Researcher: The target is the C4-type zinc ribbon domain-containing protein from Eisenbacteria bacterium.

Target sequence: MNDQLQALVALQDLDLLIREAKDPERATQEEELGFPLGGVDKLERTRERLAKQIDDRLLQLYERMSRRYDRVVVRVEGSVCLGCFMGLPTAATRRVSDSRRVENCENCGRILYRI

Starting nanobody, numbered sequentially: QVQLVESGGGLAQAGGSLRLSCAASGRTGGIRQAAWFRQPPGKEREFVAAGFFGVDLTYYADSVKGRFTISRDNAKNTVYLQMNSLKPEDTAVYYCAAADEFKLPRPSNMDYWGQGTQVTVSS

Computed backbone of the complex, before any changes:
């Protein structure tokens, strides 16, 4: 998996964590367990730094698709897109394994990666 | 399946240091974060430190901040807890945990657990 896809996967994971951390009920529980309450600011600064490492076109695609889906960058398992759970053609599955290009699911449009 | 094995626990003097290791084996490619928890004698399991894979992001409990450091060796699939300036109140069973997602580091959010390693700090 190329560095841009690795960064994008991390950005998505971070966005999901930021959403969880901003839930007032979870922030209270985190304080009780010793997790610092001010951790959201640190998460957001980390997101800003990571986003600067991502190609602008790829980041814009991710941001646009994030308005439609909670998870935009998804894994391919076997020949299945784990975003929409539809099968991919063999040629598409091979292109995802070639880490040189960003591939999208032909069915849902999500950005695909393989571990 | 993922197995986590802690090592490096034992007896230390106050002011001393220990380094805990957590080696992961099995299908480890899905792991996204690691955390250390501890259970002091007669108390509930509490958060110590967390690290998130693929980003430069770590968190520490206030009681260990500045003294403990979580780190990772990707090549060895191993997470470490460097414990400096140890205090008797650091005495606990230390647990390594990991998760397949970025989640707030609560015990209920962790997918995999080690068996625990005892750390005892004498005055």
């Amino acid at each position: 998996m190329n560095d841009q896809l690795q960064a994008l996967v991390a950005l998505q994971d971070l966005d999901l964590l930021i959403r969880e951390a901003k839930d007032p009920e979870r922030a209270t529980q985190e304080e009780e367990l010793g997790f610092p309450l001010g951790g959201v600011d640190k998460l957001e600064r980390t997101r800003e730094r990571l986003a600067k490492q991502i190609d602008d076109r790829l980041l814009q695609l991710y941001e646009r698709m994030s308005r439609r889906y909670d998870r935009v960058v998804v894994r391919v398992e076997g020949s299945v897109c784990l975003g929409c759970f539809m099968g991919l053609p063999t040629a598409a599955t091979r292109r995802v394994s070639d880490s040189r290009r960003v591939e999208n699911c032909e069915n849902c449009g999500r950005i695909l990666y393989r571990i | 399946q993922v197995q986590l094995v802690e090592s490096g626990g034992g007896l230390a003097q106050a002011g001393g240091s220990l380094r805990l290791s957590c080696a992961a084996s099995g299908r480890t490619g899905g792991i996204r974060q690691a955390a250390w928890f501890r259970q002091p004698p007669g108390k509930e399991r509490e958060f110590v430190a967390a690290g998130f894979f693929g980003v430069d992001l770590t968190y520490y409990a206030d009681s260990v901040k500045g003294r403990f450091t979580i780190s990772r060796d990707n090549a060895k699939n191993t997470v470490y807890l460097q414990m400096n300036s140890l205090k008797p109140e650091d005495t606990a069973v230390y647990y390594c945990a990991a998760a397949d997602e970025f989640k707030l580091p609560r015990p209920s959010n962790m997918d995999y657990w080690g068996q625990g390693t005892q750390v005892t700090v004498s005055s």

Modeller: All structures and changes in binding here are computed, not measured.

Researcher: What does L104G do? Leu104 in the binder's CDR3 touches target Leu17, Glu20, Ala21, Glu30 and Phe35.

Modeller: It is predicted to be neutral, so the parent sequence stays. Glycine keeps only the backbone hydrogen bond to target Glu20, suggesting the leucine side chain is dispensable.

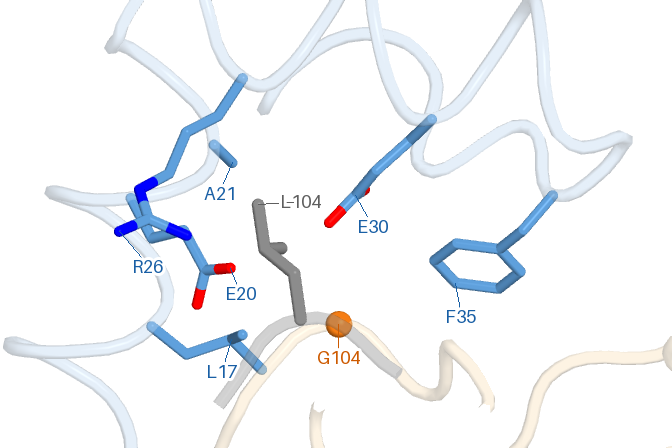
L104G near target Leu17, Glu20 and Phe35, with the old side chain gray, the new one orange and target residues blue. These views use one predicted model apiece and draw its polar contacts as dashes; a bond that most other predictions lack is treated as absent in the text.

Researcher: And G30L, where CDR1's Gly30 makes no steady contact?

Modeller: Predicted binding is stronger, and this becomes the parent sequence. Leucine rests against target Arg75 and Ile115, probably burying nonpolar surface that glycine leaves open. Binder Arg27 also gains a salt bridge to target Glu77, though it approaches the like-charged Arg75.

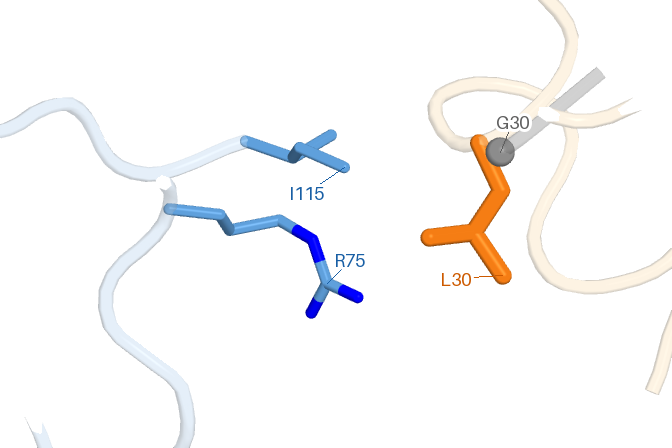
G30L beside target Arg75 and Ile115.

Researcher: CDR3's Pro105 only grazes target Phe35. How does P105V fare?

Modeller: It is predicted to be deleterious and is dropped. Valine meets target Phe35 more fully, but binder Arg27 loses its salt bridge, which may offset that gain.

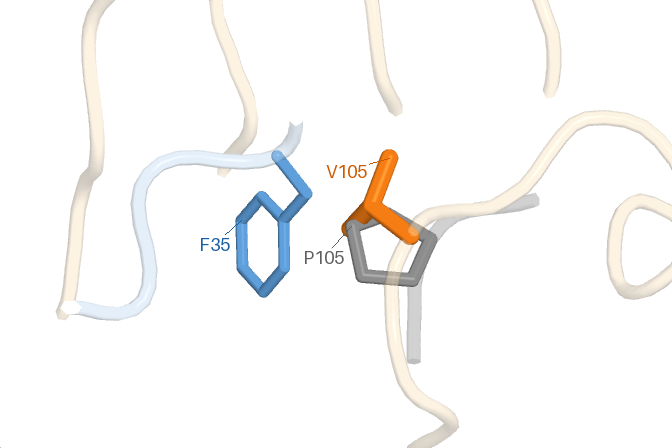
P105V beside target Phe35.

Researcher: What about Q33I+F102P+L104G+P105V? Binder Gln33 has no steady contact, Phe102 covers target Asp13, Leu14 and Leu17, and binder 104 and 105 are still leucine and proline.

Modeller: This variant is superior by the score and becomes the parent sequence. Binder Pro102 sits against target Asp13, Leu16 and Leu17, while binder Val105 forms a backbone hydrogen bond with target Leu33. The new isoleucine and glycine touch little or nothing. Neither L104G nor P105V helps alone, so the loop may work as a unit, but no single mutation can be credited.

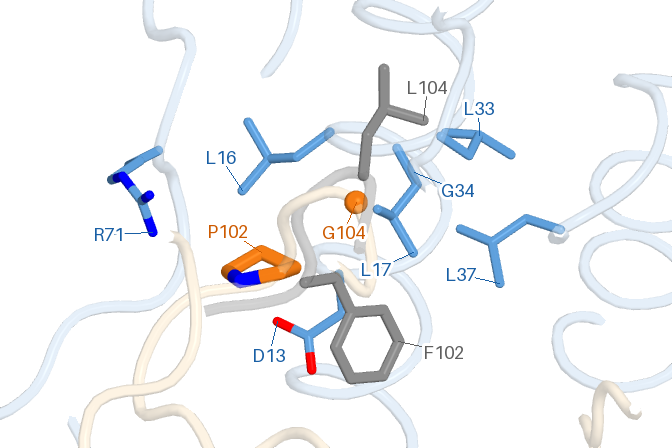
L104G and F102P near target Asp13, Leu16, Leu17 and Leu33.

Researcher: Then P102Q, replacing that proline against target Asp13, Leu16 and Leu17?

Modeller: Predicted binding is far weaker, so proline stays. Glutamine hydrogen-bonds to target Glu20 but leaves Leu17, and the binder shifts. Proline's rigid ring may be holding the loop in shape.

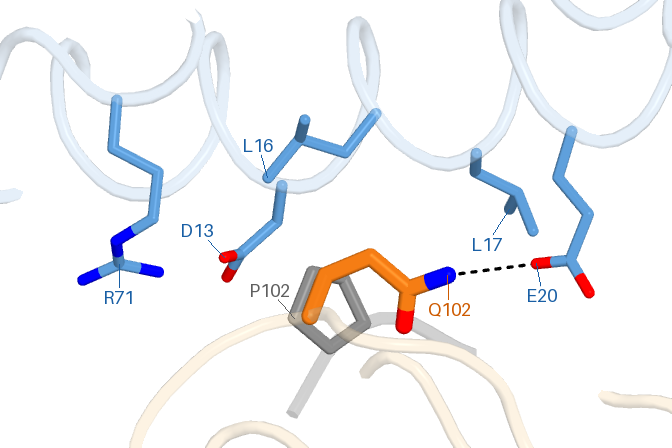
P102Q near target Asp13, Leu16, Leu17 and Glu20.

Researcher: Binder Val105 bonds to target Leu33 through its backbone. What does V105L do?

Modeller: The model finds it more likely to bind, and it becomes the parent sequence. Leucine keeps that bond and reaches target Gly34 and Phe35, so its extra length probably suits this nonpolar loop. Binder Phe52 also gains target Leu14, and binder Arg106 bonds to the backbone of target Glu31.

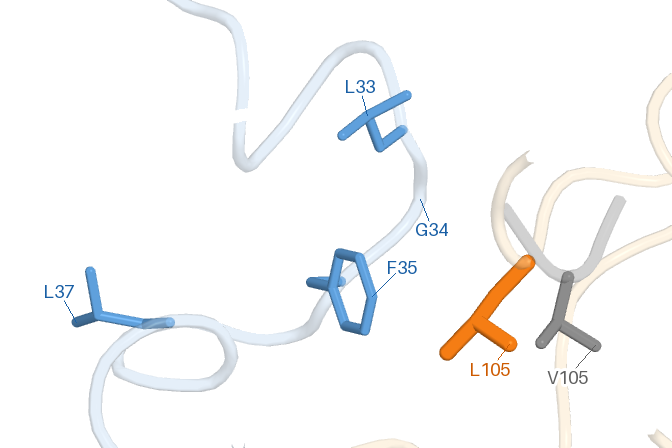
V105L beside target Leu33, Gly34 and Phe35.

Researcher: And L105M, at the same contact with target Leu33, Gly34 and Phe35?

Modeller: Predicted binding is reduced, and leucine stays. Methionine makes the same contacts, although binder Pro102 loses target Leu16. Its flexibility may cost something, but the contacts explain little.

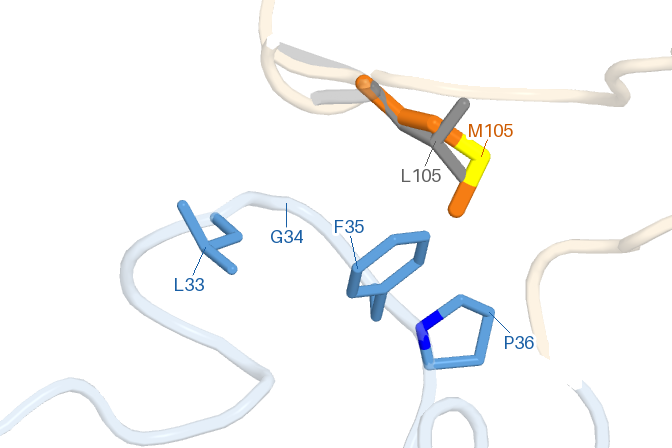
L105M beside target Leu33, Gly34 and Phe35.

Researcher: Binder Leu30 lies against target Arg75 and Ile115. What about L30I?

Modeller: Predicted binding is essentially unchanged, and the parent sequence stands. Isoleucine keeps only target Ile115, which may be the more important partner.

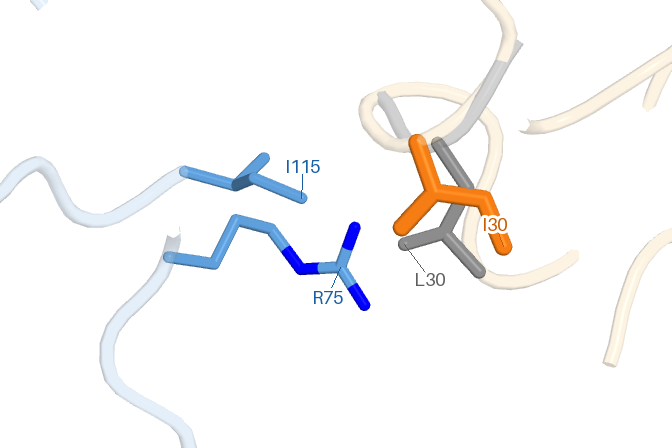
L30I beside target Arg75 and Ile115.

Researcher: How about F53L in CDR2, where Phe53 brushes target Ala10 and Asp13?

Modeller: That is predicted to be neutral and is not kept. Leucine brushes the same residues, so the ring seems to add little.

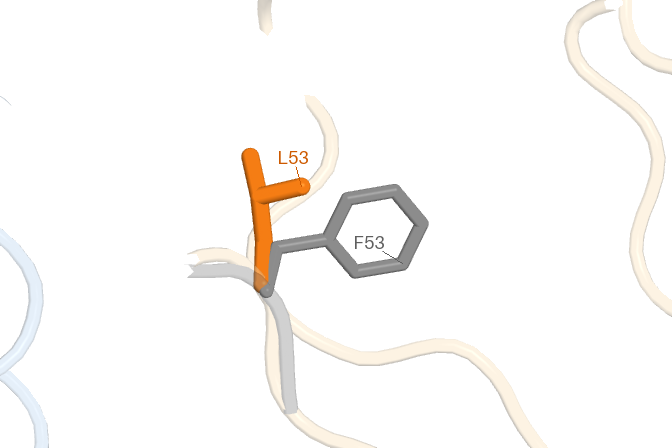
F53L, with no target residue close enough to draw.

Researcher: Next is G29H+F53L+E101Q+R106H. Binder Gly29 and Phe53 make marginal contact, binder Glu101 pairs with target Arg71, and binder Arg106 bonds to the backbone of target Glu31 and Glu32.

Modeller: It is inferior by the score and is set aside. Binder His29 takes over target Arg75 and Ile115 from binder Leu30, while the salt bridge at 101 and the hydrogen bonds at 106 disappear. Those polar losses are plausible causes, though neither is isolated.

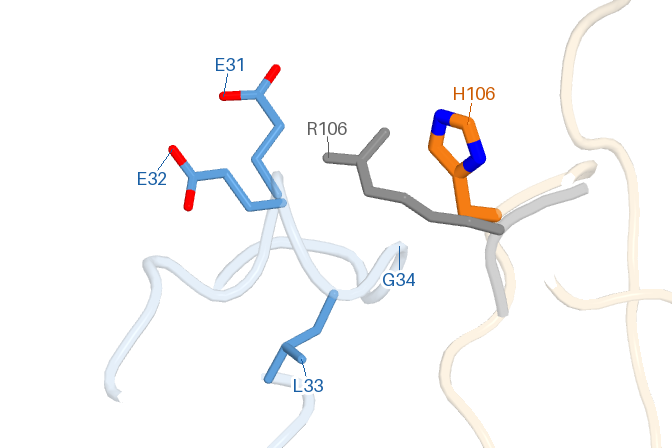
R106H near target Glu31, Glu32 and Leu33.

Researcher: And R27N+F53L+Y59T+P102F? These replace the arginine paired with target Glu77, the peripheral phenylalanine, the proline beside target Leu16, and CDR2's Tyr59, which touches target Phe35, Pro36, Gly39 and Lys42.

Modeller: This variant is far less likely to bind, by the model, and is dropped. The binder shifts, its Asn27 touches nothing steadily, and its Thr59 loses tyrosine's broad contact and hydrogen bond to target Gly39. Binder Phe102 reaches target Glu20 and Arg71, apparently without compensating.

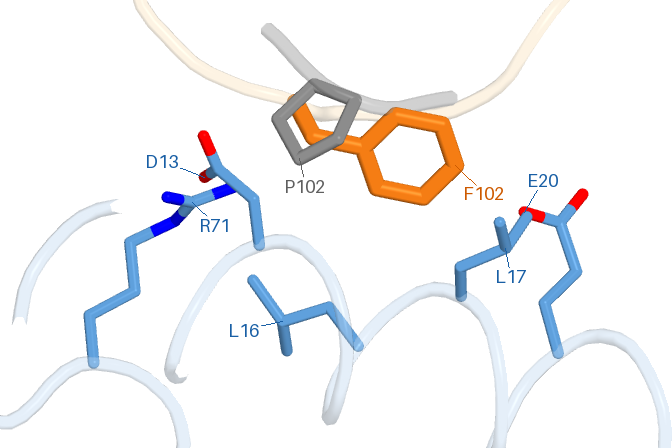
P102F near target Asp13, Leu17, Glu20 and Arg71.

Researcher: What of T58W+Y59L+P102Y+L105W? Binder Thr58 has a backbone bond to target Lys42, binder Tyr59 and Leu105 both touch target Phe35, and binder Pro102 meets target Leu16.

Modeller: Predicted binding is weaker, so the parent sequence remains. Binder Tyr102 and Trp105 form new hydrogen bonds, but the pose moves and binder 58 and 59 make only faint contact. Losing that CDR2 grip may outweigh the gains.

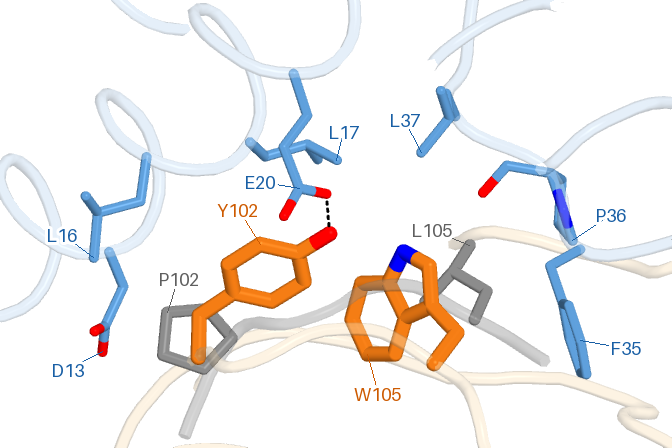
P102Y and L105W near target Asp13, Glu20, Phe35 and Pro36.

Researcher: CDR2's Val55 nestles against target Ala10 and Leu50. What does V55I do?

Modeller: The mutation is predicted to be deleterious, and valine stays. Isoleucine adds target Thr46, but binder Phe52 loses target Leu14. The extra methyl group may crowd a snug site.

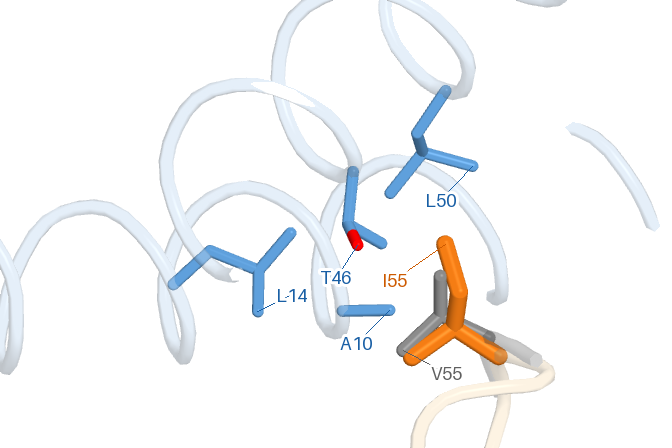
V55I among target Ala10, Leu14, Thr46 and Leu50.

Researcher: Consider L30Q+F53K+D56H+L105T. The binder's leucines touch target Arg75 and Ile115, and Gly34 and Phe35, respectively, while binder Phe53 and Asp56 graze target Ala10 and Thr46.

Modeller: Predicted binding is greatly reduced, and nothing is kept. The pose changes, binder Gln30 makes little contact, and binder Thr105 switches its backbone bond to target Phe35. Making both leucines polar is a likely cost, though the mutations cannot be separated.

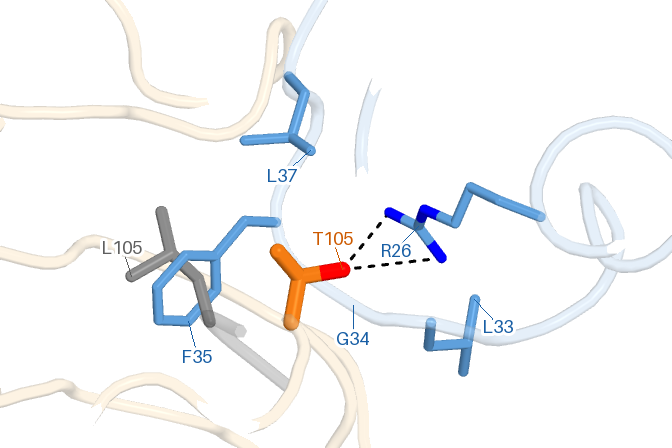
L105T near target Leu33, Gly34, Phe35 and Leu37.

Researcher: CDR2's Phe52 spans target Leu14 and Leu17. What about F52I?

Modeller: By the score it is far inferior, so phenylalanine stays. Isoleucine reaches only target Leu17, and binder Val55 leaves target Ala10 and Leu50. The broad ring probably fills this hydrophobic patch and positions its neighbors.

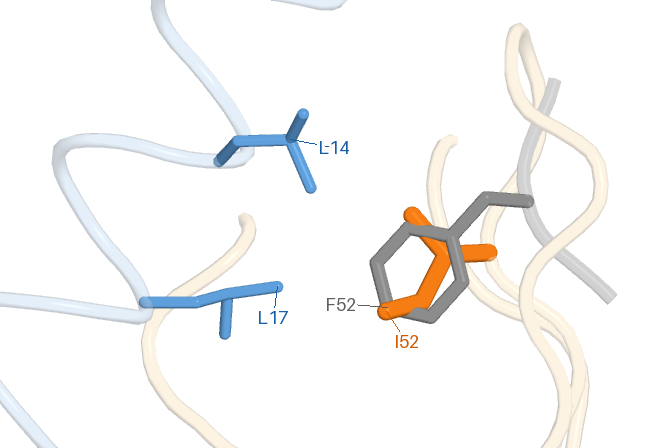
F52I beside target Leu14 and Leu17.

Researcher: And R32S+G54W+Y59I+R106L? CDR1's Arg32 touches target Val9 and pairs with Asp13, binder Gly54 skims target Ala10, and binder Tyr59 and Arg106 bond to the target's backbone.

Modeller: Predicted binding is much weaker, and the variant is dropped. The salt bridge and those hydrogen bonds vanish as the binder shifts. New contacts, such as binder Trp54 with target Ala10 and binder Leu106 with target Leu33, apparently cannot replace them.

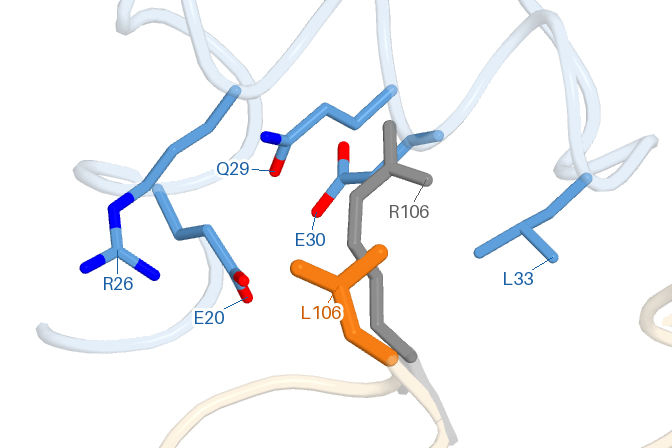
R106L near target Gln29, Glu30 and Leu33, with the old binder laid onto the new pose.

Researcher: What does P102F do alone, replacing the proline against target Asp13, Leu16 and Leu17?

Modeller: It is predicted to be strongly deleterious, so proline remains. Phenylalanine keeps those contacts and adds a backbone bond to target Arg71, but the binder moves and CDR1 loses contact with target Arg75 and Glu77. Although the starting design has phenylalanine here, the altered loop seems to depend on proline.

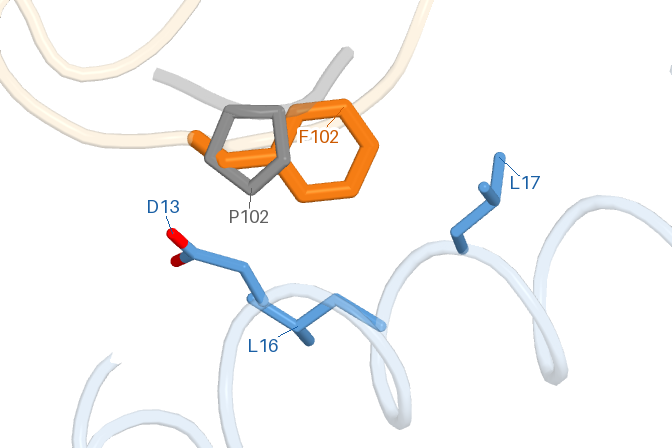
P102F beside target Asp13, Leu16 and Leu17.

Researcher: How about G29L+V55I+D100L+N109S? Binder Val55 touches target Ala10 and Leu50, while binder Gly29, Asp100 and Asn109 make little or no contact.

Modeller: The model rates it far less likely to bind, and it is dropped. The pose shifts, binder Ile55 trades target Leu50 for Leu14, and binder Arg27 loses its salt bridge. V55I is unfavorable alone, but the other mutations touch too little for their contacts to explain the larger fall.

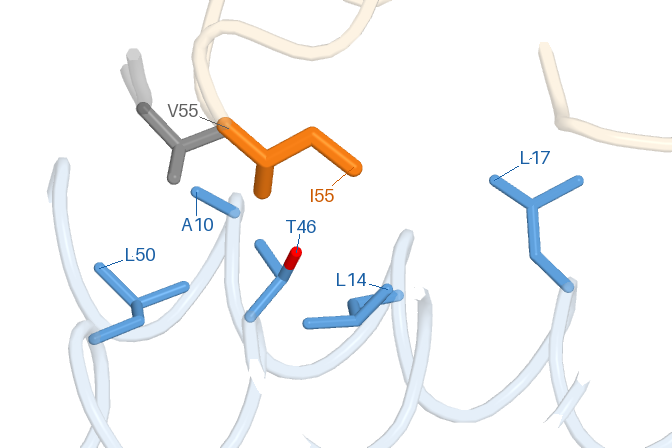
V55I near target Ala10, Leu14 and Leu50.

Researcher: Which design is best overall?

Modeller: The one carrying G30L+Q33I+F102P+L104G+P105L. It is far superior to the start by the score, with a confidently predicted interface.

Final sequence: QVQLVESGGGLAQAGGSLRLSCAASGRTGLIRIAAWFRQPPGKEREFVAAGFFGVDLTYYADSVKGRFTISRDNAKNTVYLQMNSLKPEDTAVYYCAAADEPKGLRPSNMDYWGQGTQVTVSS

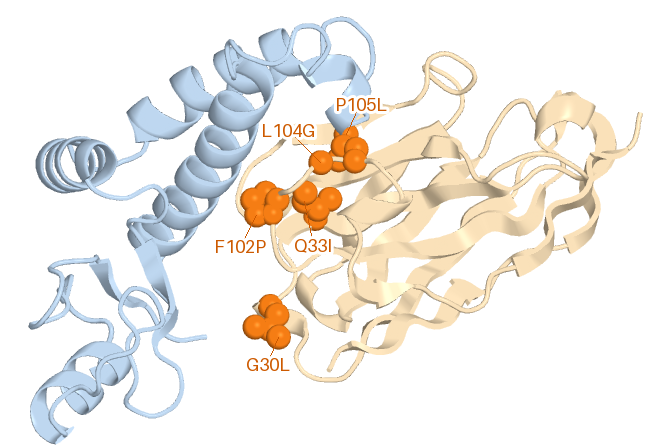
The final complex, with the target pale blue, the binder pale orange and side chains that differ from the start as orange spheres.

Researcher: What does this target want from a binder?

Modeller: The predictions favor close-fitting nonpolar side chains: phenylalanine at binder 52 over target Leu14 and Leu17, valine at 55 against target Ala10 and Leu50, leucine or isoleucine at 30 by target Ile115, and leucine at 105 on target Gly34 and Phe35. With this CDR3, they favor proline at 102.

They also favor keeping binder Tyr59 and Arg106 bonded to the target's backbone, and binder Arg27, Arg32 and Glu101 paired with target Glu77, Asp13 and Arg71, respectively, though these are only changed in combinations. Binder 53 and 104 tolerate smaller residues. The predictions disfavor shrinking binder 52, enlarging 55, and replacing Pro102, even when that adds a hydrogen bond.